# Substitutions in an antibody Fv modelled against a YokE-like PH domain

The antibody covered a mixed surface of helix, strand and loop, where exposed hydrophobic side chains lay among charged residues and histidines. This surface belonged to a YokE-like PH domain-containing protein from Bacillaceae. All structures and outcomes here were predicted computationally, and none was tested experimentally.

Target sequence: MGQRRDLKELSMYLEEDERIFLYVQSKLDERNGILGVTQNRILFTHKPLMKPAYLDTTSYDSIDYILYTEGTGEGELSIHMNNGDIKYVTSHRLIHLKGVSDIVRMFVNNHQRDLLFRNTFNRKQLLE

Starting Fv: VH: QITLKESGPTLVKPTQTLTLTCTVSGFSLTSYGVHWIRQPPGKALEWLGVIFRLDRKYYNAAFMSRLTITKDNSKNQVVLTMNNMDPVDTATYYCARDDYLMFAHDYWGQGTLVTVSS VL: DIQMTQSPSSLSASVGDRVTITCKASQDVWDVLAWYQQKPGKAPKLLIYDATSRHTGVPDRFSGSGYGTDFTFTISSLQPEDIATYFCQQGHASPLTFGQGTKLEIK

The two are predicted to dock like this:
Amino acid sequence: MGQRRDLKELSMYLEEDERIFLYVQSKLDERNGILGVTQNRILFTHKPLMKPAYLDTTSYDSIDYILYTEGTGEGELSIHMNNGDIKYVTSHRLIHLKGVSDIVRMFVNNHQRDLLFRNTFNRKQLLE
Amino acid sequence: QITLKESGPTLVKPTQTLTLTCTVSGFSLTSYGVHWIRQPPGKALEWLGVIFRLDRKYYNAAFMSRLTITKDNSKNQVVLTMNNMDPVDTATYYCARDDYLMFAHDYWGQGTLVTVSS
Amino acid sequence: DIQMTQSPSSLSASVGDRVTITCKASQDVWDVLAWYQQKPGKAPKLLIYDATSRHTGVPDRFSGSGYGTDFTFTISSLQPEDIATYFCQQGHASPLTFGQGTKLEIK
């Protein structure tokens, strides 16, 4: 019902050169909304009609690893943070949640690779 | 105006490779995914697969071994390649835009009938 | 795969009639269900998404209801231009699957 408002809200939080690569209707910590993935972070937003928007962000730097599972009917993306916390995102839209999960894994791996190269080689290299 | 249009051969011989092109207008392939769906004569629609941003592709397992979906964002084209065609693959082939919020195909092409003659 | 079973397979009704079509999923698809209209020789057109929401520009006479496995599509007052085949589709899980369709004719 309010997914278009949630999506509009998501785009309002983007930085200048930040792009959303995929998004999915989902639930984070019992809150319904839209999960979006960019080159820098995961964003989750919910904009209720006539109420303040909710925003949660997760930088790829703060993620240790992720897991994706499809239990008995829902997809679940668990985001395991460096500090030991876990965020749980669920969706009934399995293809799109799997798509989001695949993109997050790619970016988490790229950021970890970038940190290693910055510390070791003293110059930036483009890695796939 | 959002449009999608399928183009390619209308007659293919058994064992040949089918290549269909979906040309889109009114939206960017950098913003939306595209599905391929077919309809055999007198039968239900069959989902073939989808291509998203960053070339993320997801296929119907039944077709996975002979199906490839690619795209060229600058040409506004999505290409379906299907190997080893068989008369049972005779169908009208559609491309359709993915709406991530609706999990539905909000805009469809007109379709192109592909006949595989034995 | 999730099987989508529509009923009836065809029906005939008069202008102004209320028309009801049902769709049953073999597994829970929650509310991730769409309804399409396909006129002869034309592409399918999205009418209803998320089981109950009308797509932009779809007249109010079209509606959907249901959750889980049992879904209903209704035309509240049939119009001559509503001659078509109607399909449901689940968007929950791969592969996405469609009902066999319901052919609607005007008496």
């Amino acid at each position: 019902m309010g997914q278009r408002r949630d999506l509009k809200e998501l785009s309002m939080y983007l930085e200048e050169d930040e792009r959303i690569f995929l998004y999915v209707q989902s639930k984070l910590d019992e809150r319904n909304g839209i999960l979006g993935v960019t080159q820098n972070r995961i964003l989750f937003t919910h904009k209720p009609l006539m109420k303040p928007a909710y925003l949660d962000t997760t930088s790829y730097d703060s993620i240790d690893y992720i897991l994706y599972t499809e239990g008995t009917g829902e997809g679940e993306l668990s985001i395991h943070m460096n500090n030991g916390d876990i965020k749980y995102v669920t969706s009934h839209r399995l293809i799109h949640l799997k798509g989001v999960s695949d993109i997050v894994r790619m970016f988490v791996n790229n950021h970890q690779r970038d940190l290693l190269f910055r510390n070791t080689f003293n110059r930036k290299q483009l890695l796939e | 105006q959002i449009t999608l249009k399928e183009s390619g051969p209308t007659l293919v011989k058994p064992t040949q490779t089918l290549t269909l092109t979906c040309t889109v207008s009114g939206f960017s392939l950098t913003s939306y995914g595209v599905h391929w769906i077919r309809q055999p004569p007198g039968k239900a629609l069959e989902w073939l697969g989808v291509i998203f941003r960053l070339d993320r592709k997801y296929y119907n397992a039944a077709f996975m071994s002979r199906l490839t979906i690619t795209k060229d964002n600058s040409k506004n084209q999505v290409v379906l390649t299907m190997n080893n065609m068989d008369p049972v693959d005779t169908a009208t082939y559609y491309c359709a835009r993915d709406d991530y919020l609706m999990f539905a195909h909000d805009y469809w092409g007109q379709g192109t009938l592909v006949t595989v003659s034995s | 795969d999730i099987q989508m079973t529509q009923s009836p397979s065809s029906l005939s009704a008069s202008v102004g009639d209320r028309v009801t079509i049902t769709c049953k999923a073999s597994q829970d698809v929650w509310d991730v269900l769409a309804w399409y209209q396909q006129k002869p020789g034309k592409a399918p057109k999205l009418l209803i998404y998320d089981a109950t929401s009308r797509h932009t520009g779809v007249p109010d006479r079209f509606s959907g209801s249901g959750y889980g496995t049992d879904f209903t599509f209704t035309i509240s007052s049939l119009q001559p231009e509503d001659i078509a085949t109607y399909f449901c589709q689940q968007g929950h899980a791969s592969p996405l699957t469609f009902g066999q369709g319901t052919k609607l004719e005007i008496k």

Residues are numbered sequentially along each chain, not by an antibody numbering scheme. Each round compared a variant with the parent sequence, meaning the best design up to that point.

## Round 1

Heavy-chain Arg53→Lys + light-chain Ser94→Thr changed two loops. Arg53 had touched target Phe21 and hydrogen-bonded to the Ile20 backbone, close to the like-charged Arg19, while Ser94 had touched target Ile95. The predicted effect on binding was strongly unfavorable, and the starting sequence was retained. No reliable pose emerged to explain why these conservative changes cost so much.

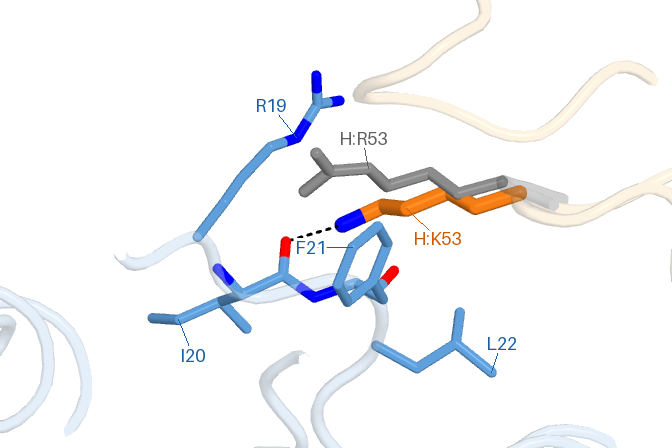
Heavy-chain Arg53→Lys, with the old side chain gray, the new one orange, and target Arg19, Ile20, Phe21 and Leu22 blue. The close-ups each come from a single predicted structure, whose polar contacts are dashed; only those that persist from model to model count as bonds in the text.

## Round 2

Light-chain Ser94→Asp placed a negative charge where serine had met target Ile95. This variant's modelled binding was on par with that of the parent sequence, which was kept. Aspartate also rested against Ile95, suggesting that this contact did not specifically require serine.

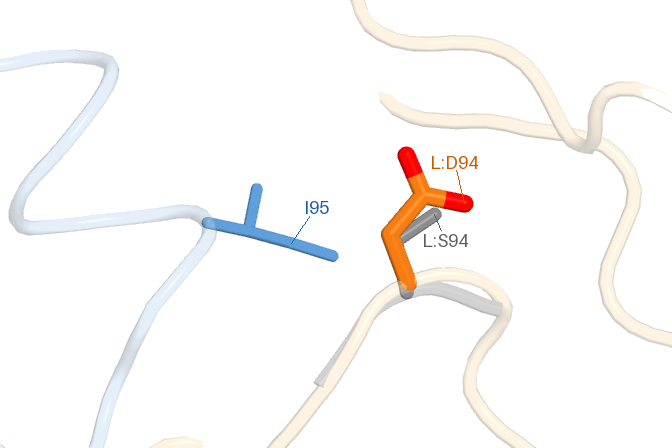
Light-chain Ser94→Asp beside target Ile95.

## Round 3

Light-chain His92→Leu replaced a residue that had packed against target His92 and Leu94 and hydrogen-bonded to the target backbone at Gly73, His92 and Leu94. The substitution yielded a much looser predicted binder and was dropped. The complex could not be placed with confidence, plausibly because leucine's side chain cannot form hydrogen bonds.

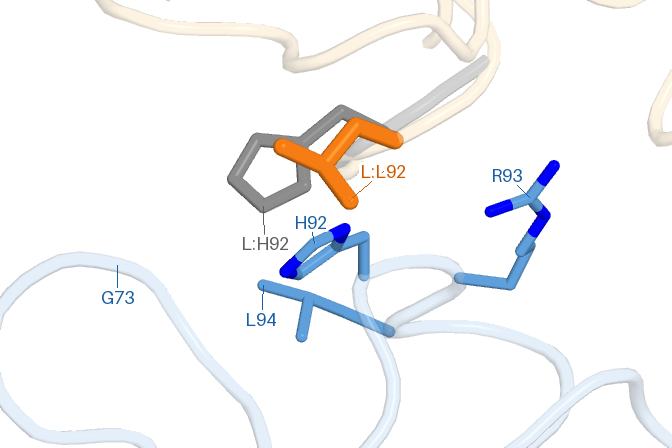
Light-chain His92→Leu, overlaid on the parent pose, with target Gly73, His92, Arg93 and Leu94.

## Round 4

Heavy-chain Tyr100→Gly removed a ring that had lain against target Leu22, Tyr23 and His96. It rendered the antibody far less sticky toward the target in the prediction, so the parent sequence stood. No dependable binding mode was found. Lost packing and a more flexible CDR-H3 loop were both likely contributors.

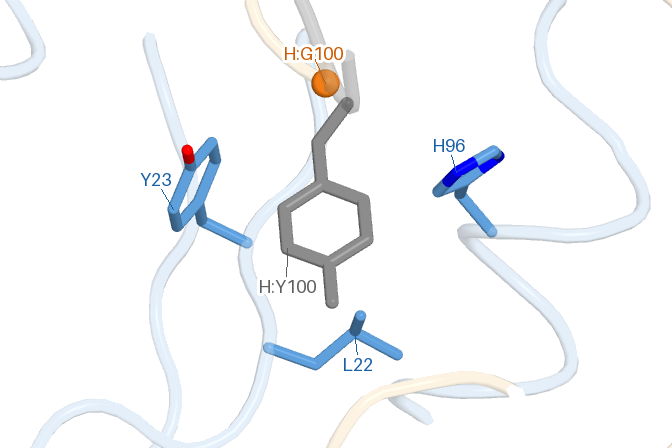
Heavy-chain Tyr100→Gly, overlaid on the parent pose, with target Leu22, Tyr23 and His96.

## Round 5

Heavy-chain Arg56→Tyr + light-chain Asp31→Ile replaced two charged residues. Arg56 had formed a salt bridge with target Asp102 and touched Ile103, and Asp31 had paired with target Arg93. The computed verdict was strongly destabilizing for binding, and the pair was discarded. The pose was uncertain. Losing both salt bridges may have mattered, but the substitutions' effects could not be separated.

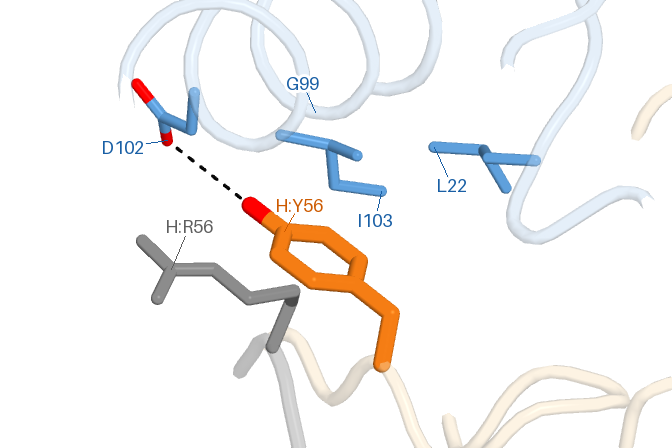
Heavy-chain Arg56→Tyr with target Leu22, Gly99, Asp102 and Ile103.

## Round 6

Heavy-chain Phe103→His + light-chain His92→Trp exchanged two rings. The phenylalanine had contacted target Val24, Arg93 and His96, and the histidine had bonded to the backbone of target Gly73, His92 and Leu94. Their joint effect on predicted binding was highly unfavorable, and neither was kept. With no trustworthy pose, added polarity at the first site and crowding at the second were only possible explanations.

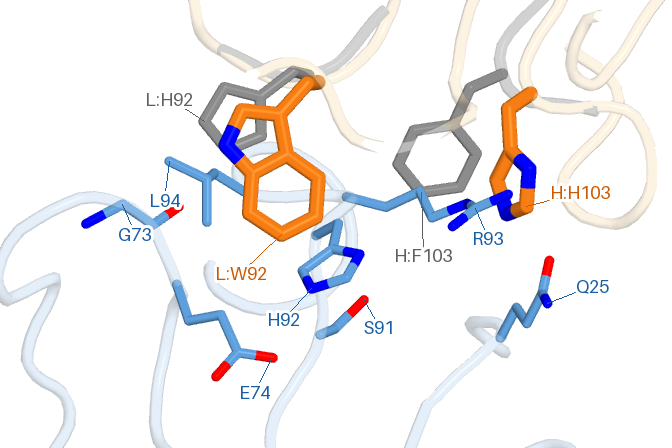
Heavy-chain Phe103→His + light-chain His92→Trp, overlaid on the parent pose, near target Gly73, His92, Arg93 and Leu94.

## Round 7

Light-chain Asp31→Phe + Asp50→Ser altered two salt-bridge partners of target Arg93. Asp50 had also hydrogen-bonded to target Gln3. The variant's computed binding was far weaker than that of the parent sequence, which remained in place. Its contacts could not be assigned reliably, but leaving Arg93 without either carboxylate was a likely cause.

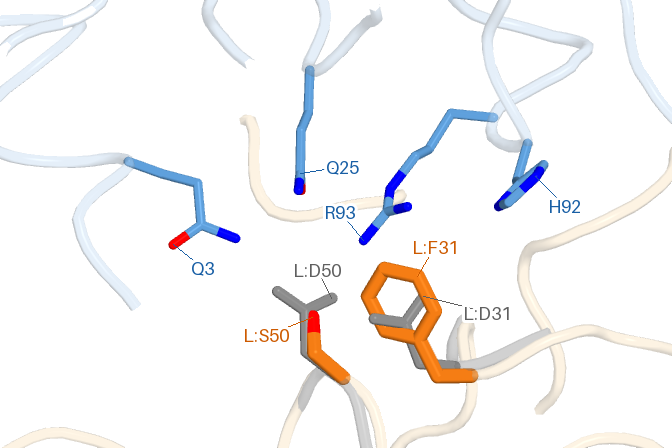
Light-chain Asp31→Phe + Asp50→Ser, overlaid on the parent pose, with target Gln3, Gln25, His92 and Arg93.

## Round 8

Heavy-chain Tyr100→Pro + light-chain Trp30→Tyr changed two aromatic residues. Tyr100 had touched target Leu22, Tyr23 and His96, while Trp30 had packed against target Gly73 and His92, hydrogen-bonding to the latter. The pair yielded a tighter predicted binder, which became the parent sequence.

Pro100 retained the contacts with Tyr23 and His96, and Tyr30 kept the packing without the hydrogen bond. These contacts did not explain the gain. Proline may have stiffened the loop where glycine had loosened it, but neither substitution could be credited alone.

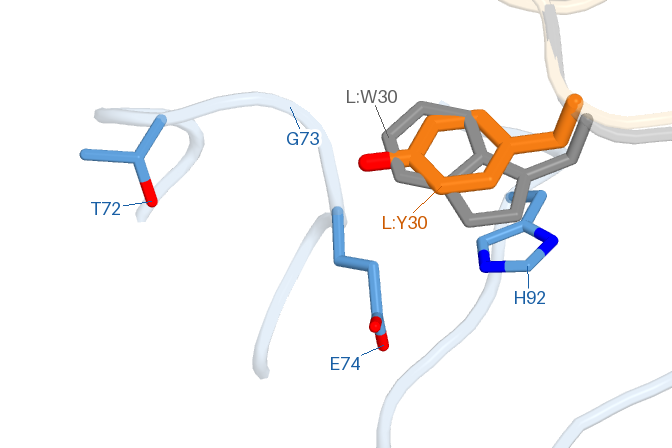
Light-chain Trp30→Tyr with target Thr72, Gly73, Glu74 and His92.

## Round 9

Heavy-chain Tyr58→Phe removed the hydroxyl from a residue that had lain along target Ile95, Lys98 and Gly99 and hydrogen-bonded to Asp102. It made the modelled antibody less sticky toward the target and was not adopted. Phenylalanine preserved the packing, which pointed to the missing hydrogen bond as the cause.

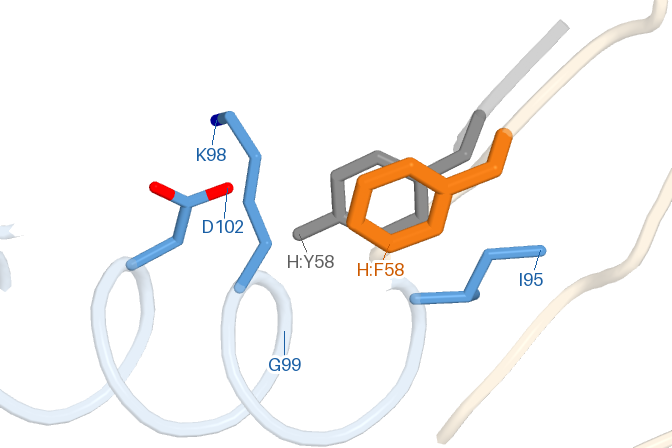
Heavy-chain Tyr58→Phe with target Ile95, Lys98, Gly99 and Asp102.

## Round 10

Heavy-chain Tyr58→Glu put an acid in place of the same ring on the target helix. The change was predicted to be severely destabilizing for binding, so tyrosine stayed. Glutamate still touched target Ile95 and formed a salt bridge with Lys98, but lost the other packing and the bond to Asp102. The new ion pair apparently could not compensate, and Asp102 may have repelled the carboxylate.

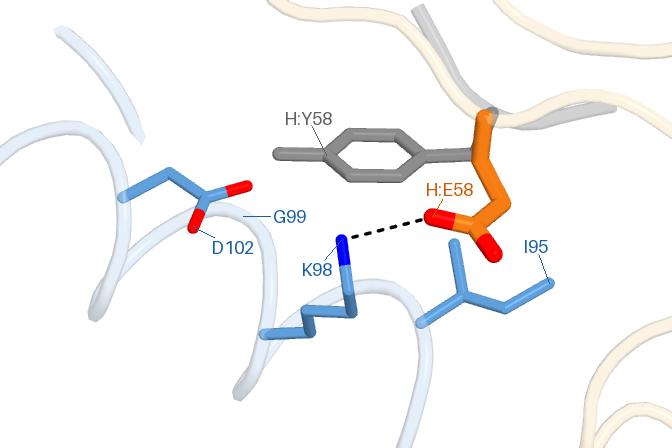
Heavy-chain Tyr58→Glu with target Ile95, Lys98, Gly99 and Asp102.

## Round 11

Heavy-chain Arg53→Lys + Asp99→Ser changed the arginine beside target Arg19, Ile20 and Phe21, along with an aspartate that had no consistent target contact. The computed effect on binding was very unfavorable, and the parent sequence was unchanged. Lysine kept the Ile20 hydrogen bond and Phe21 packing, but the antibody shifted on the target. Asp99 might have supported the shape of its loop, although the contacts did not establish a cause.

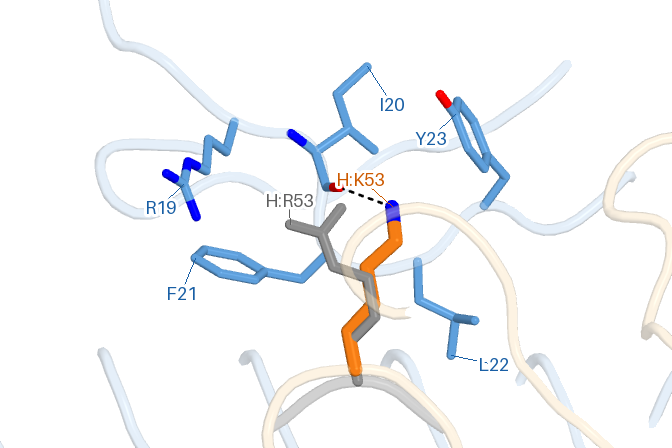
Heavy-chain Arg53→Lys with target Arg19 through Tyr23.

## Round 12

Heavy-chain Arg53→Pro replaced the same arginine, which had bonded to the target Ile20 backbone and touched Phe21 near Arg19. This variant's predicted binding was far stronger than that of the parent sequence, and it was carried forward. Proline kept only the packing against Phe21. Relief of repulsion from Arg19, which a positively charged lysine would not assure, probably outweighed the lost hydrogen bond. A more rigid CDR-H2 may also have helped.

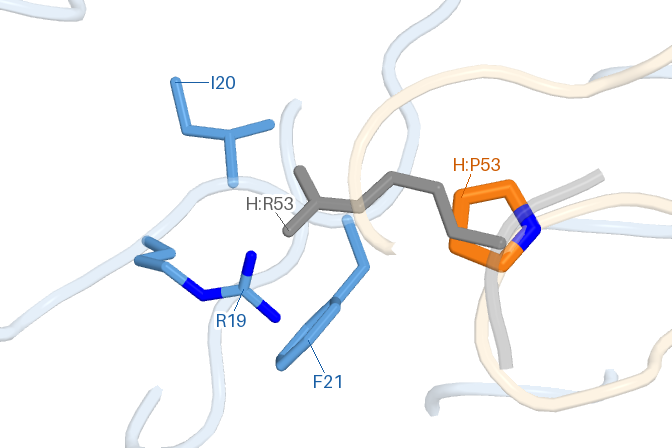
Heavy-chain Arg53→Pro with target Arg19, Ile20 and Phe21.

## Round 13

Heavy-chain Pro100→Val changed a residue that now touched only target Tyr23. It yielded a binder predicted to be equivalent to the parent sequence, and proline was retained. Valine made the same contact, suggesting that another compact, conformationally restricted residue could serve here.

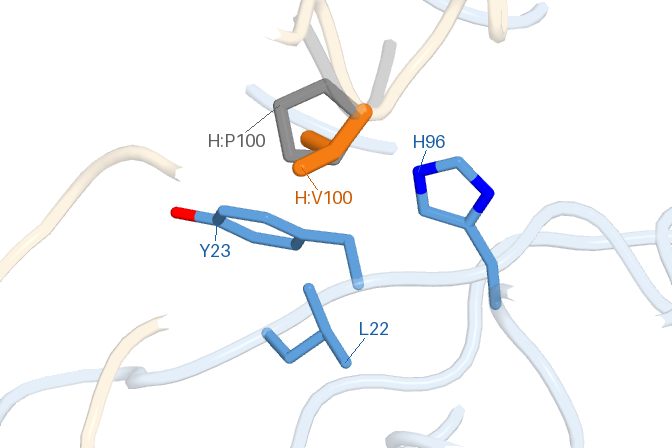
Heavy-chain Pro100→Val with target Leu22, Tyr23 and His96.

## Round 14

Heavy-chain Arg56→Ile + Phe103→Gly reduced the size of two residues. In the current parent sequence, Arg56 had touched target Ile103 without its earlier salt bridge, and Phe103 had contacted target Arg93 and His96. The pair rendered the antibody stickier in the prediction and became part of the parent sequence.

Ile56 packed against target Asp102 and Ile103, whereas Gly103 only grazed Arg93. Heavy-chain Val50 reached target Ile95, and heavy-chain Tyr58 gained hydrogen bonds to the backbone of target Lys98 and Gly99. Light-chain Asp31 lost its salt bridge to Arg93, and light-chain Ser94 and Leu96 left Ile95. The heavy chain seemed to settle closer to the helix, though neither substitution was tested alone.

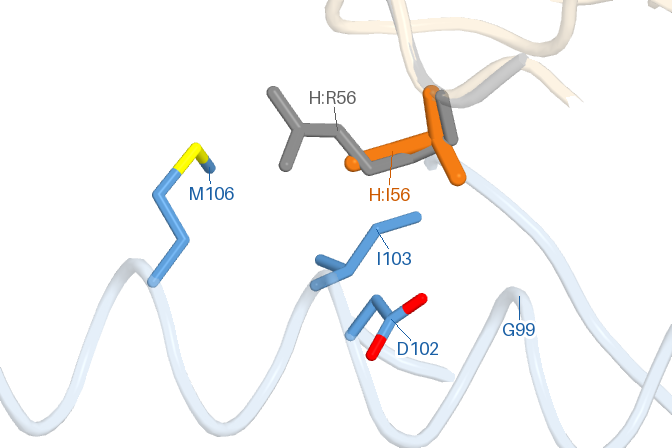
Heavy-chain Arg56→Ile with target Gly99, Asp102, Ile103 and Met106.

## Round 15

Heavy-chain Met102→Glu + Gly103→Ala altered two residues that had brushed target Arg93, with Met102 also skimming target Arg4. The modelled verdict was neutral for binding, and neither was adopted. Alanine packed against Arg93, but glutamate remained at the fringe of both arginines, perhaps too loosely placed for its charge to help.

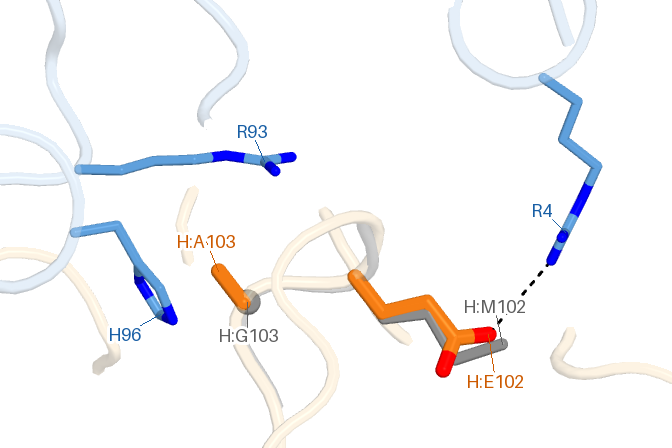
Heavy-chain Met102→Glu + Gly103→Ala with target Arg4, Arg93 and His96.

## Round 16

Heavy-chain Pro100→Tyr restored the starting residue. In this parent sequence, proline had touched target Tyr23 and His96 and bonded through its backbone to Arg93. The predicted effect on binding was essentially null, so proline stayed.

Tyrosine kept those contacts and added target Leu22. Light-chain Ser94 and Leu96 returned to target Ile95, while heavy-chain Val50 left it and heavy-chain Thr30 lost a backbone hydrogen bond to target Arg19. These gains and losses may have cancelled.

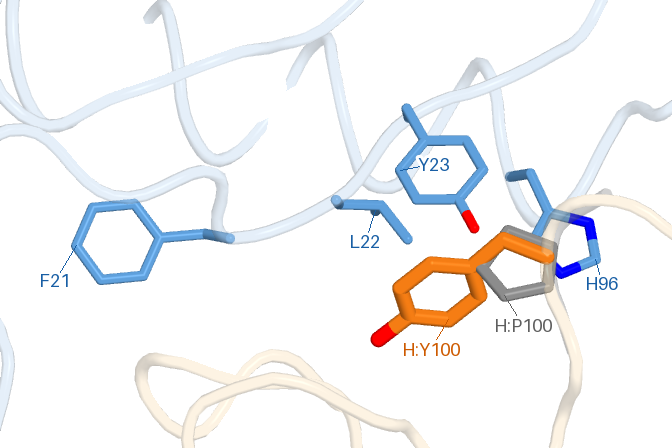
Heavy-chain Pro100→Tyr with target Phe21, Leu22, Tyr23 and His96.

## Round 17

Heavy-chain Leu101→Asp replaced a residue that had rested on target Gln3 and Arg4 and made a backbone hydrogen bond to Arg93. The variant's expected binding roughly matched that of the parent sequence, which was retained. Aspartate contacted target Leu7 and Tyr23 instead, suggesting that this part of the loop had alternative placements of similar value.

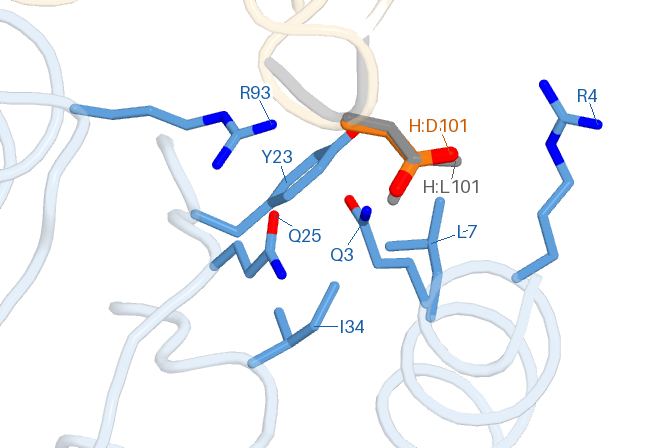
Heavy-chain Leu101→Asp near target Gln3, Arg4, Leu7, Tyr23 and Arg93.

## The final design and the target's preferences

The best design came from round 14 and was predicted to bind far better than the start. It carried heavy-chain Arg53→Pro + Arg56→Ile + Tyr100→Pro + Phe103→Gly and light-chain Trp30→Tyr.

Final Fv: VH: QITLKESGPTLVKPTQTLTLTCTVSGFSLTSYGVHWIRQPPGKALEWLGVIFPLDIKYYNAAFMSRLTITKDNSKNQVVLTMNNMDPVDTATYYCARDDPLMGAHDYWGQGTLVTVSS VL: DIQMTQSPSSLSASVGDRVTITCKASQDVYDVLAWYQQKPGKAPKLLIYDATSRHTGVPDRFSGSGYGTDFTFTISSLQPEDIATYFCQQGHASPLTFGQGTKLEIK

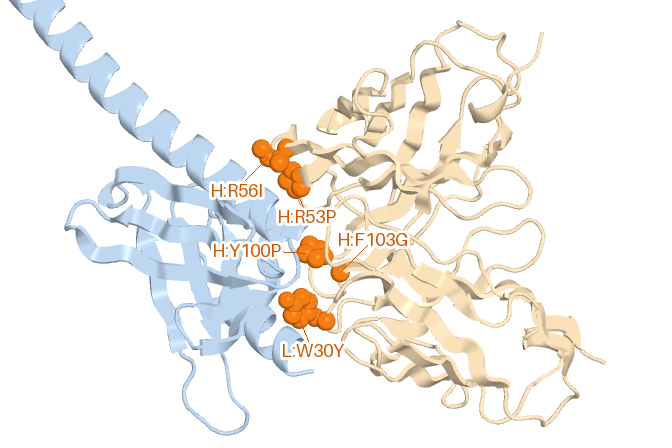
The final complex, with the target pale blue, the antibody pale orange, and side chains that differ from the start as orange spheres.

The predictions favored hydrophobic coverage of the patch formed by target Phe21, Leu22, Ile95 and Ile103, supplied here by heavy-chain Phe52, Pro53, Leu54 and Ile56, although positions 52 and 54 were never varied. Single substitutions gave the clearest preferences: uncharged proline at heavy-chain 53 near target Arg19, tyrosine at heavy-chain 58 to cover the helix and bond to target Asp102, and histidine at light-chain 92 to bond to the target backbone. Paired substitutions suggested keeping an acidic partner for target Arg93, a role that light-chain Asp50 filled in the final design.

Heavy-chain 100 accommodated proline, valine or tyrosine, and heavy-chain 101 and light-chain 94 tolerated aspartate. The predictions argued against glycine at heavy-chain 100, a positive charge beside target Arg19, removing both acids near target Arg93, and giving up the hydrogen-bonding rings at heavy-chain 58 and light-chain 92.